Editing a minibinder against a bacterial DNA-binding domain

The target is a bacterial methylated-DNA-[protein]-cysteine S-methyltransferase DNA binding domain-containing protein.

Target sequence: MQGKVQQTEFYRKIVAVVCSIPPGRVASYGQVAALAGFPGYARHVSRVLRAVPDGDEVPWHRVLSAEGRVRIPHAAGAQVQRQLLLQEGVAVDGRRVDLKRFGWDPFAGK

Starting binder: QSISPLESLNVLMKAVKKKVKKGEFDYMTRSIIKFFIRQYEKNGQKELLQKLIDFLKSQGIEYRREGNKIFLKLIKRQ

Backbone model:
Amino acid sequence: MQGKVQQTEFYRKIVAVVCSIPPGRVASYGQVAALAGFPGYARHVSRVLRAVPDGDEVPWHRVLSAEGRVRIPHAAGAQVQRQLLLQEGVAVDGRRVDLKRFGWDPFAGK
Amino acid sequence: QSISPLESLNVLMKAVKKKVKKGEFDYMTRSIIKFFIRQYEKNGQKELLQKLIDFLKSQGIEYRREGNKIFLKLIKRQ
Repeated sequence: MQGKVQQTEFYRKIVAVVCSIPPGRVASYGQVAALAGFPGYARHVSRVLRAVPDGDEVPWHRVLSAEGRVRIPHAAGAQVQRQLLLQEGVAVDGRRVDLKRFGWDPFAGK
Repeated sequence: QSISPLESLNVLMKAVKKKVKKGEFDYMTRSIIKFFIRQYEKNGQKELLQKLIDFLKSQGIEYRREGNKIFLKLIKRQ
């Protein structure tokens, strides 16, 4: 029971952080994990994003690698992520987003 | 090195078929399909939309609308 409650809390906190990324900003997998209270758990963020229930909308397209790279297992998926970012005013240069320019700062404007 | 809308659809359909076969019909795959559906609707590309819907049905994937939300559900046969 406690293990499942902790796993559920991990998933909820990761999703909450990703949903907090504003349009036009991006975050790395590691940043998402750290902000959720689980530094070092970057590799688990993608697993959480794949487990989101149908009908919920989570802006997975705003989560990138630490290098700012668009890395998607589908060729069509990489194009979708790029298009969603471009629609939000995020410049995508080939496969890269400049995290210094477009990186999310959750402490700004609070 | 552009690819046509039909070529893009074929790439998507091949990838979805692989995901369904592996039991990996996850949220990101559903989100990618929804993006294509919305783009075809926005651009009036009815033939591409119908081809995608027919493909989803062939894979056991139910397509449903509730307002602006699109639901894609893999129907289990036991």

All structures and binding effects here come from computation rather than measurement.

1. Problem: Binder Lys34 forms a salt bridge with target Asp54, and binder Phe35 rests on target Val80, Gln83 and Leu84. What do K34R and F35N do together? Solution: Predicted binding is about the same, so the starting design remains the incumbent, the best so far. The model cannot place this variant confidently, leaving its contacts unknown.

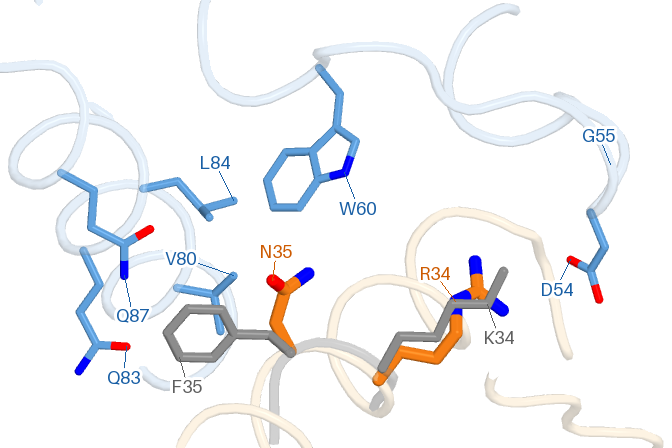
F35N and K34R near target Asp54, Val80 and Leu84, with old side chains gray, new ones orange and target residues blue. Only one of the repeated predictions is pictured each time, with dashes for its possible hydrogen bonds; the text follows the consensus of the predictions, so the two can differ.

2. Problem: Ile70, on a binder strand, only grazes target Asp54. Does I70V, which removes one carbon, matter? Solution: The modelled interaction hardly changes, and the incumbent stays. No reliable pose emerges to interpret.

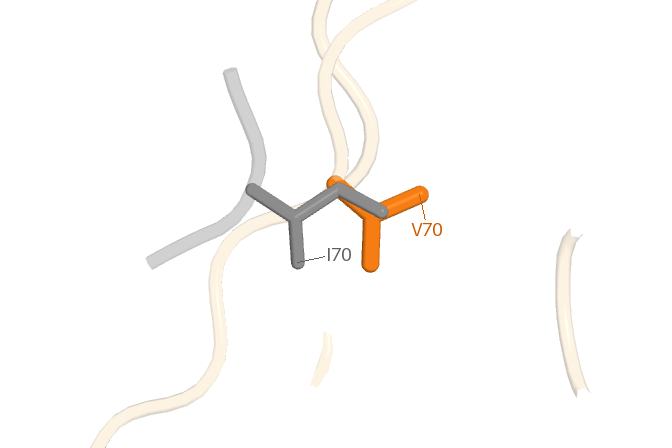
I70V, with no target residue close enough to draw.

3. Problem: Val11, in the binder's first helix, brushes target Ala75 and Ala76. How does the smaller, polar V11S fare? Solution: The modelled interaction gets stronger, and this variant becomes the incumbent. Ser11 makes the same faint contacts. Elsewhere, binder Asp26 gains a salt bridge to target Arg50, while binder Ile32 leaves target His74. The local contacts do not explain the gain.

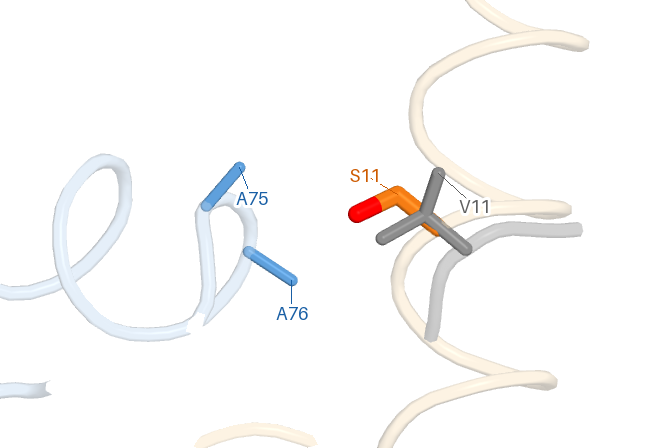
V11S beside target Ala75 and Ala76.

4. Problem: Binder Asp26 pairs with target Arg50, binder Ser31 lies against target Trp60, and binder Phe35 covers target Val80, Gln83 and Leu84. What if D26E, S31N and F35Y enlarge all three? Solution: The variant is far less likely to bind, by the model, and is dropped. Its pose is uncertain; crowding is possible, but no single edit can be blamed.

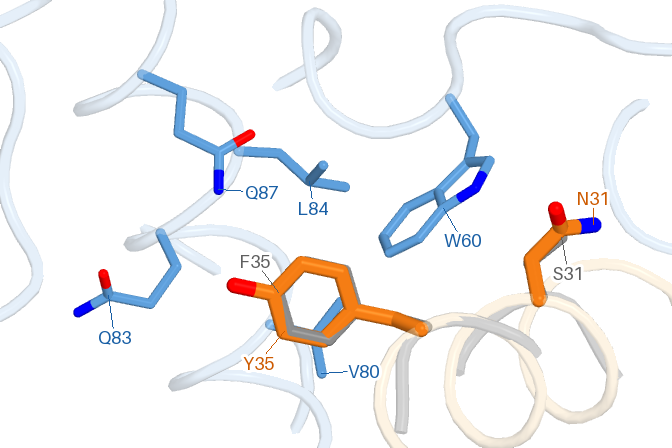
F35Y and S31N near target Trp60, Val80 and Leu84.

5. Problem: Phe71, on a binder strand, packs against target Asp54 and Gly55. What comes of the larger ring in F71W? Solution: Predicted binding holds level, and the incumbent stays. Trp71 finds no lasting contact, and binder Leu72 loses its backbone hydrogen bond to target Asp54, suggesting that these strand contacts are dispensable.

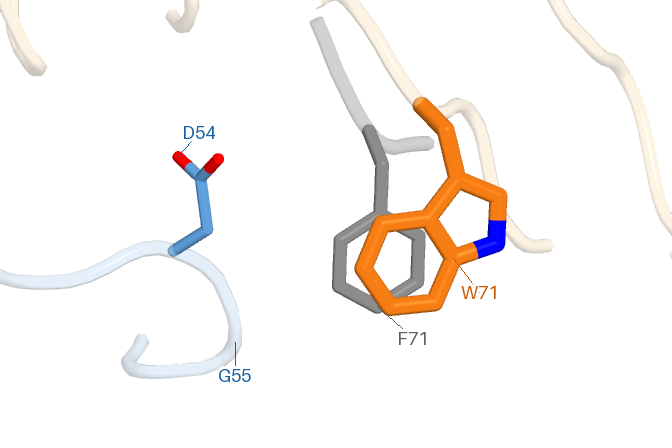
F71W beside target Asp54 and Gly55.

6. Problem: Binder Arg30 hydrogen-bonds to the target's Val52 backbone and, like binder Lys34, pairs with target Asp54. Binder Phe35 sits on the target helix bearing Val80. How do R30F, K34E and F35W fare? Solution: The modelled interaction gets weaker, so the edits are discarded. There is no trustworthy pose, but removing two positive charges and adding a negative one plausibly suits Asp54 poorly.

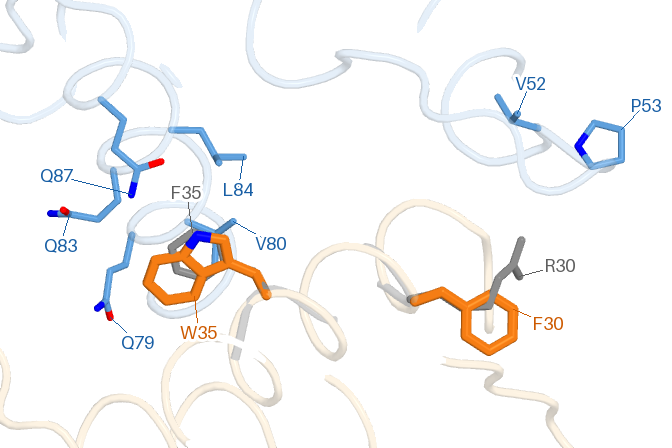
F35W and R30F near target Val52, Pro53, Val80 and Leu84.

7. Problem: Ile32, in the binder's second helix, nestles against target Trp60, Gly77 and Val80. What happens with its isomer, through I32L? Solution: Binding becomes much less likely, by the model, and Ile32 stays. The variant has no dependable pose. Leucine is similarly greasy but branches farther from the backbone, so this spot probably selects for shape.

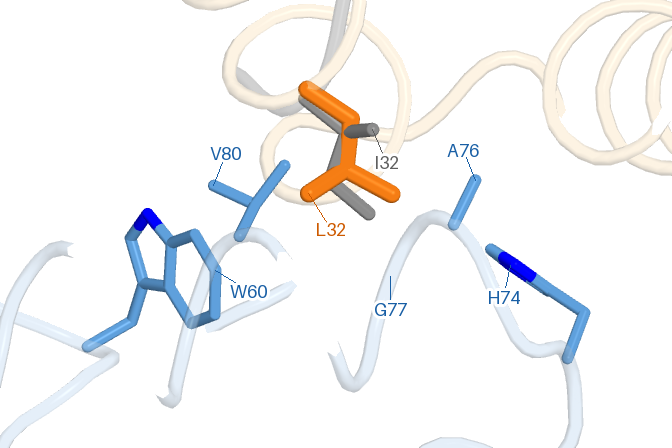
I32L among target Trp60, Gly77 and Val80.

8. Problem: Binder Ser11 only skims target Ala75 and Ala76. What does the bulkier S11L do? Solution: The modelled interaction is essentially unchanged, and Ser11 is retained. Leu11 skims the same residues. Since leucine does as well as serine, the earlier gain over valine is unlikely to reflect size or polarity alone.

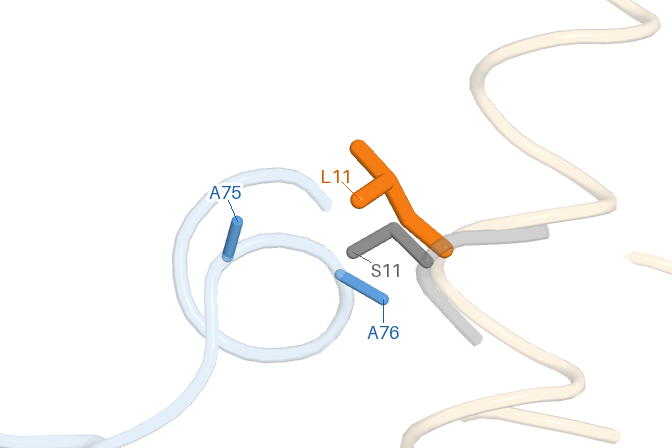
S11L beside target Ala75 and Ala76.

9. Problem: Binder Phe35 contacts target Val80, Gln83 and Leu84. What does F35Y do alone? Solution: The variant is about as likely to bind, by the model, so Phe35 stays. Tyr35 keeps Val80 and Leu84 and hydrogen-bonds to target Gln87, while binder Tyr27 loses its packing on target Trp60. This tolerance points toward D26E, S31N or the combination as the trouble in variant 4.

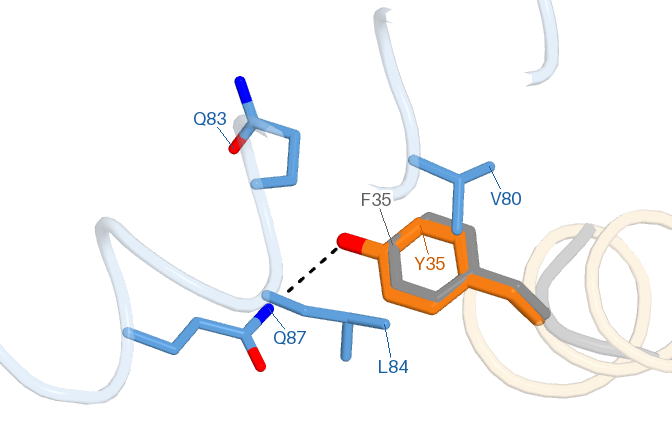
F35Y near target Val80, Gln83, Leu84 and Gln87.

10. Problem: Neither Ser2, in the binder's N-terminal loop, nor Lys19, in its first helix, steadily touches the target. What follows from S2D and K19Q? Solution: The modelled interaction gets much stronger, making this the incumbent. Asp2 forms a salt bridge with target Arg82, hydrogen-bonds to Gln83 and packs against Gln79, while binder Gln19 makes no lasting contact. Among other shifts, binder Ser11 bonds to the target's Ala75 backbone and binder Met28 reaches target Leu49. The new charge pair is a likely contributor, though the edits come together.

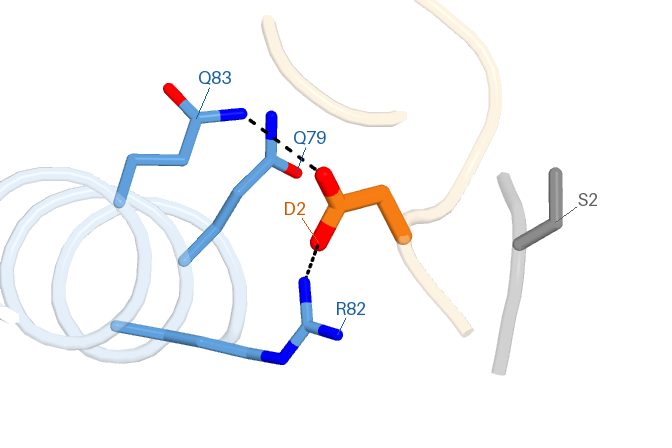
S2D near target Gln79, Arg82 and Gln83, with the old binder laid onto the new pose.

11. Problem: Binder Asp2 engages target Gln79, Arg82 and Gln83, and binder Ser31 packs against and hydrogen-bonds to target Trp60. What is the effect of D2R with S31A? Solution: Predicted binding weakens, and both edits are dropped. Arg2 has no stable partner, perhaps repelled by Arg82, and Ala31 keeps the packing without the hydrogen bond. Either loss could matter.

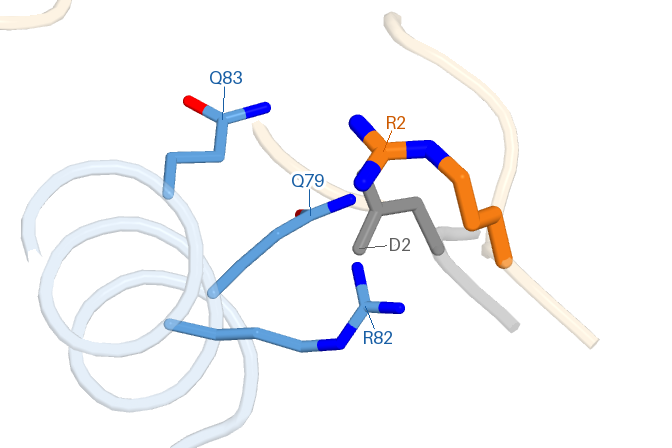
D2R near target Gln79, Arg82 and Gln83.

12. Problem: Binder Arg30 holds the target's Val52 backbone and Asp54 side chain. How does an aromatic ring compare, through R30Y? Solution: This variant is less likely to bind, by the model, so Arg30 stays. Tyr30 makes no steady contact, and binder Tyr27 shifts, losing its hydrogen bonds to the target's Asp56 and Val58 backbone. Arginine probably both matches the acidic loop and helps keep Tyr27 seated.

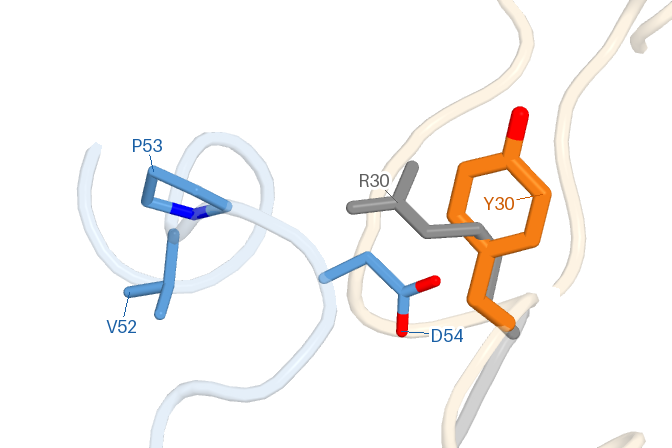
R30Y beside target Val52, Pro53 and Asp54.

13. Problem: Binder Asp2 touches target Gln79, Arg82 and Gln83. What does D2S do with binder Gln19 still in place? Solution: The modelled interaction gets weaker, and the incumbent stands. Ser2 holds none of those contacts. This isolates a contribution from aspartate, most likely through its negative charge.

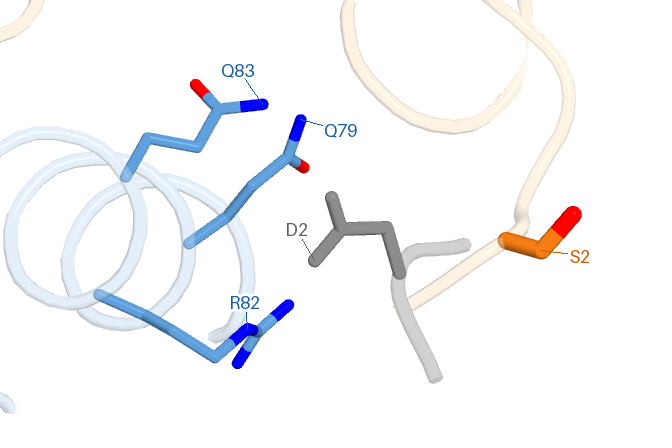
D2S near target Gln79, Arg82 and Gln83.

14. Problem: Binder Ile3 grazes target Ala75 and Gln79, binder Gln39 grazes target Gln83, and binder Ile32 packs against target Trp60, Gly77 and Val80. What do I3V, I32M and Q39L do? Solution: Predicted binding falls sharply, and the variant is set aside. Val3 and Leu39 lose touch, while Met32 trades Trp60 for target His74. That fits a need for isoleucine's shape, though the other edits may contribute.

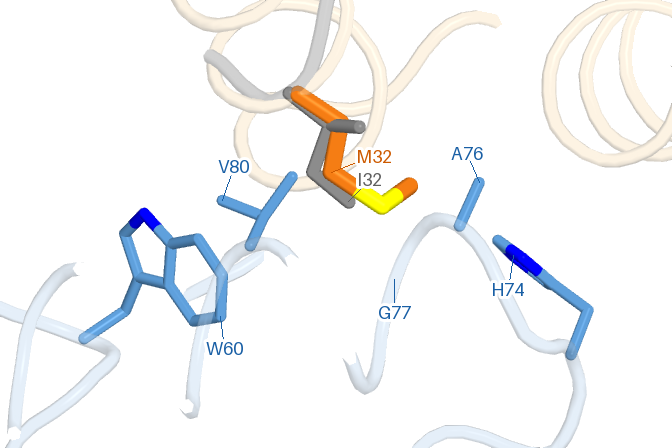
I32M among target Trp60, His74, Gly77 and Val80.

15. Problem: Binder Tyr27 packs against target Arg50, Val52 and Trp60 and bonds to the backbone of Arg50, Asp56 and Val58. Binder Met28 touches target Leu49, Trp60 and Ile72, and binder Lys34 now just brushes target Asp54. How do Y27E, M28L and K34A fare? Solution: The modelled interaction gets far weaker, and none is kept. Glu27 retains the Arg50 backbone bond but loses Trp60, Asp56 and Val58. Leu28 rests on Arg50 and Trp60, Ala34 loses touch, and binder Arg30 lets go of the target loop. Losing tyrosine's ring and hydroxyl is a plausible, unisolated cause.

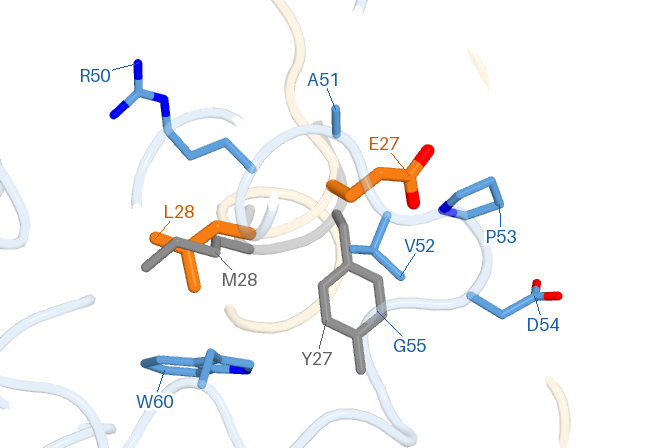
Y27E and M28L near target Arg50, Val52, Pro53 and Trp60.

16. Problem: Binder Asp2 and Arg30 pair with target Arg82 and Asp54, respectively, and binder Ile32 sits against target Trp60, Gly77 and Val80. What results from D2T, R30Q and I32E? Solution: By the model, binding is less likely, so the incumbent remains. Both salt bridges vanish, and Glu32 leaves Trp60 and hydrogen-bonds to target His74. That bond apparently cannot offset the combined losses.

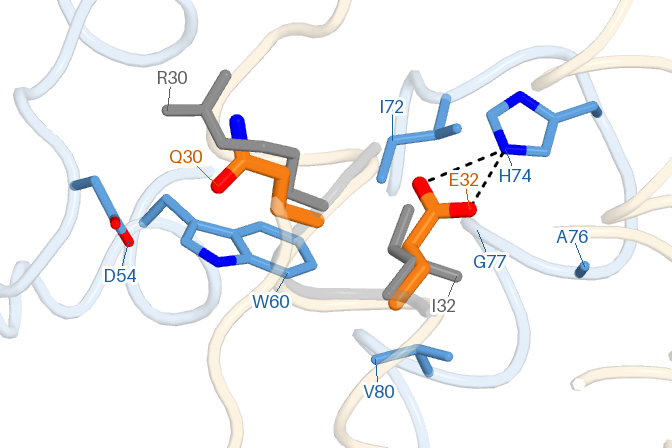
I32E and R30Q near target Asp54, Trp60, His74 and Val80.

17. Problem: Phe36, in the binder's second helix, lies on target Ala76 and Val80. What does the hydroxyl of F36Y change? Solution: The modelled interaction strengthens, giving a new incumbent. Tyr36 keeps the packing and hydrogen-bonds to the target's Ala76 backbone and Gln79. Binder Ile3 and Gln39 gain hydrogen bonds to target Gln79 and Gln83, respectively, while binder Ser8 loses one to Gln79. Tyrosine seems to suit a greasy patch with a polar rim.

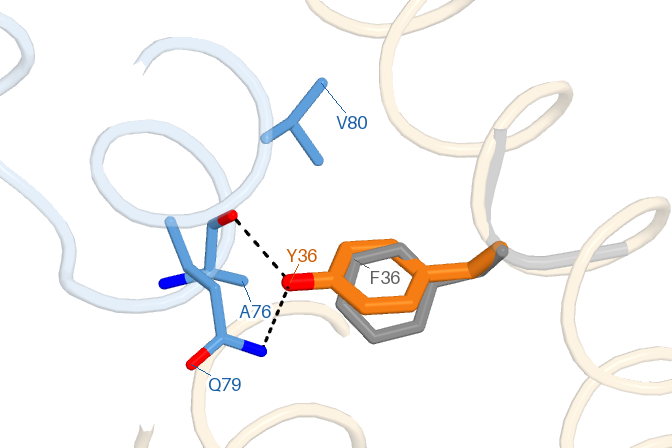
F36Y beside target Ala76, Gln79 and Val80.

18. Problem: Binder Met28 touches target Leu49, Trp60 and Ile72, while binder Val16 and Thr29 have no steady target contact. What do V16I, M28I and T29L do? Solution: The variant is more likely to bind, by the model, and all three edits carry forward. Ile28 packs against Leu49, Arg50 and Trp60, Leu29 grazes target His74, and Ile16 stays clear. Better packing at the interface or within the binder could be responsible; the contacts do not settle it.

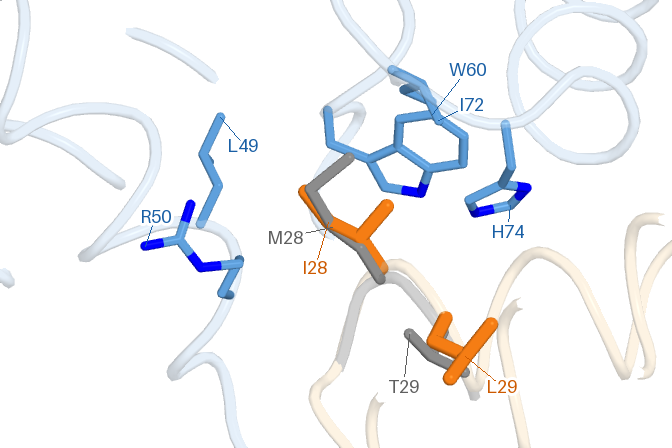
M28I and T29L near target Leu49, Arg50, Trp60 and His74.

19. Problem: Binder Ser8 brushes target Ala76 and Gln79, and binder Tyr36 hydrogen-bonds to both. What happens with S8N and Y36F? Solution: The modelled interaction gets weaker, and the incumbent is kept. Asn8 only grazes the target, while Phe36 packs without the hydrogen bonds. Binder Asp2 and Ile3 also lose their bonds to target Gln83 and Gln79. This agrees with the hydroxyl's value in variant 17, although S8N may contribute.

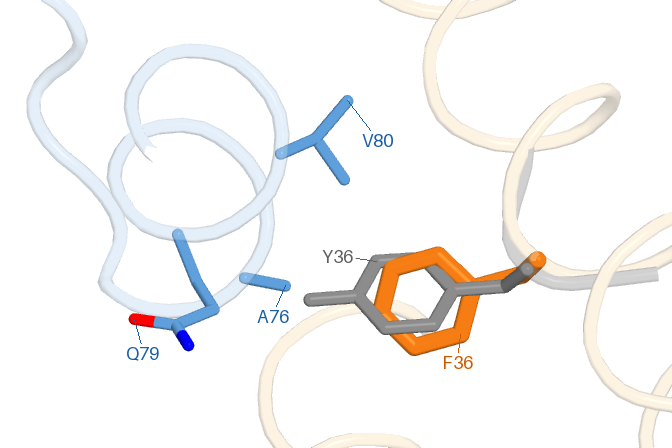
Y36F beside target Ala76, Gln79 and Val80.

The best design is variant 18, carrying S2D, V11S, V16I, K19Q, M28I, T29L and F36Y. It has a confidently modelled interface and is predicted to be far more likely to bind than the start.

Final binder: QDISPLESLNSLMKAIKKQVKKGEFDYILRSIIKFYIRQYEKNGQKELLQKLIDFLKSQGIEYRREGNKIFLKLIKRQ

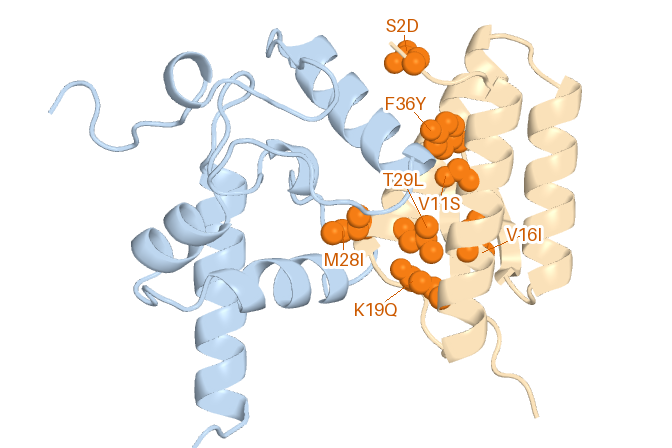
The whole final complex, with the target pale blue, the binder pale orange and side chains that differ from the start as orange spheres.

The predictions favor an interface carried mainly by the binder's second helix. Around target Trp60, they favor tyrosine at binder position 27, a hydrophobic side chain at 28, a small serine at 31 and isoleucine at 32, though only 32 is tested alone. Against target Val80, binder position 35 takes phenylalanine or tyrosine, and 36 prefers tyrosine, which also bonds to target Ala76 and Gln79.

At the edges, the model favors complementary charges: binder Arg30 for target Asp54, and binder Asp2 for target Arg82. It disfavors removing either charge, even for a large aromatic ring at 30, and reshaping Ile32, even to leucine.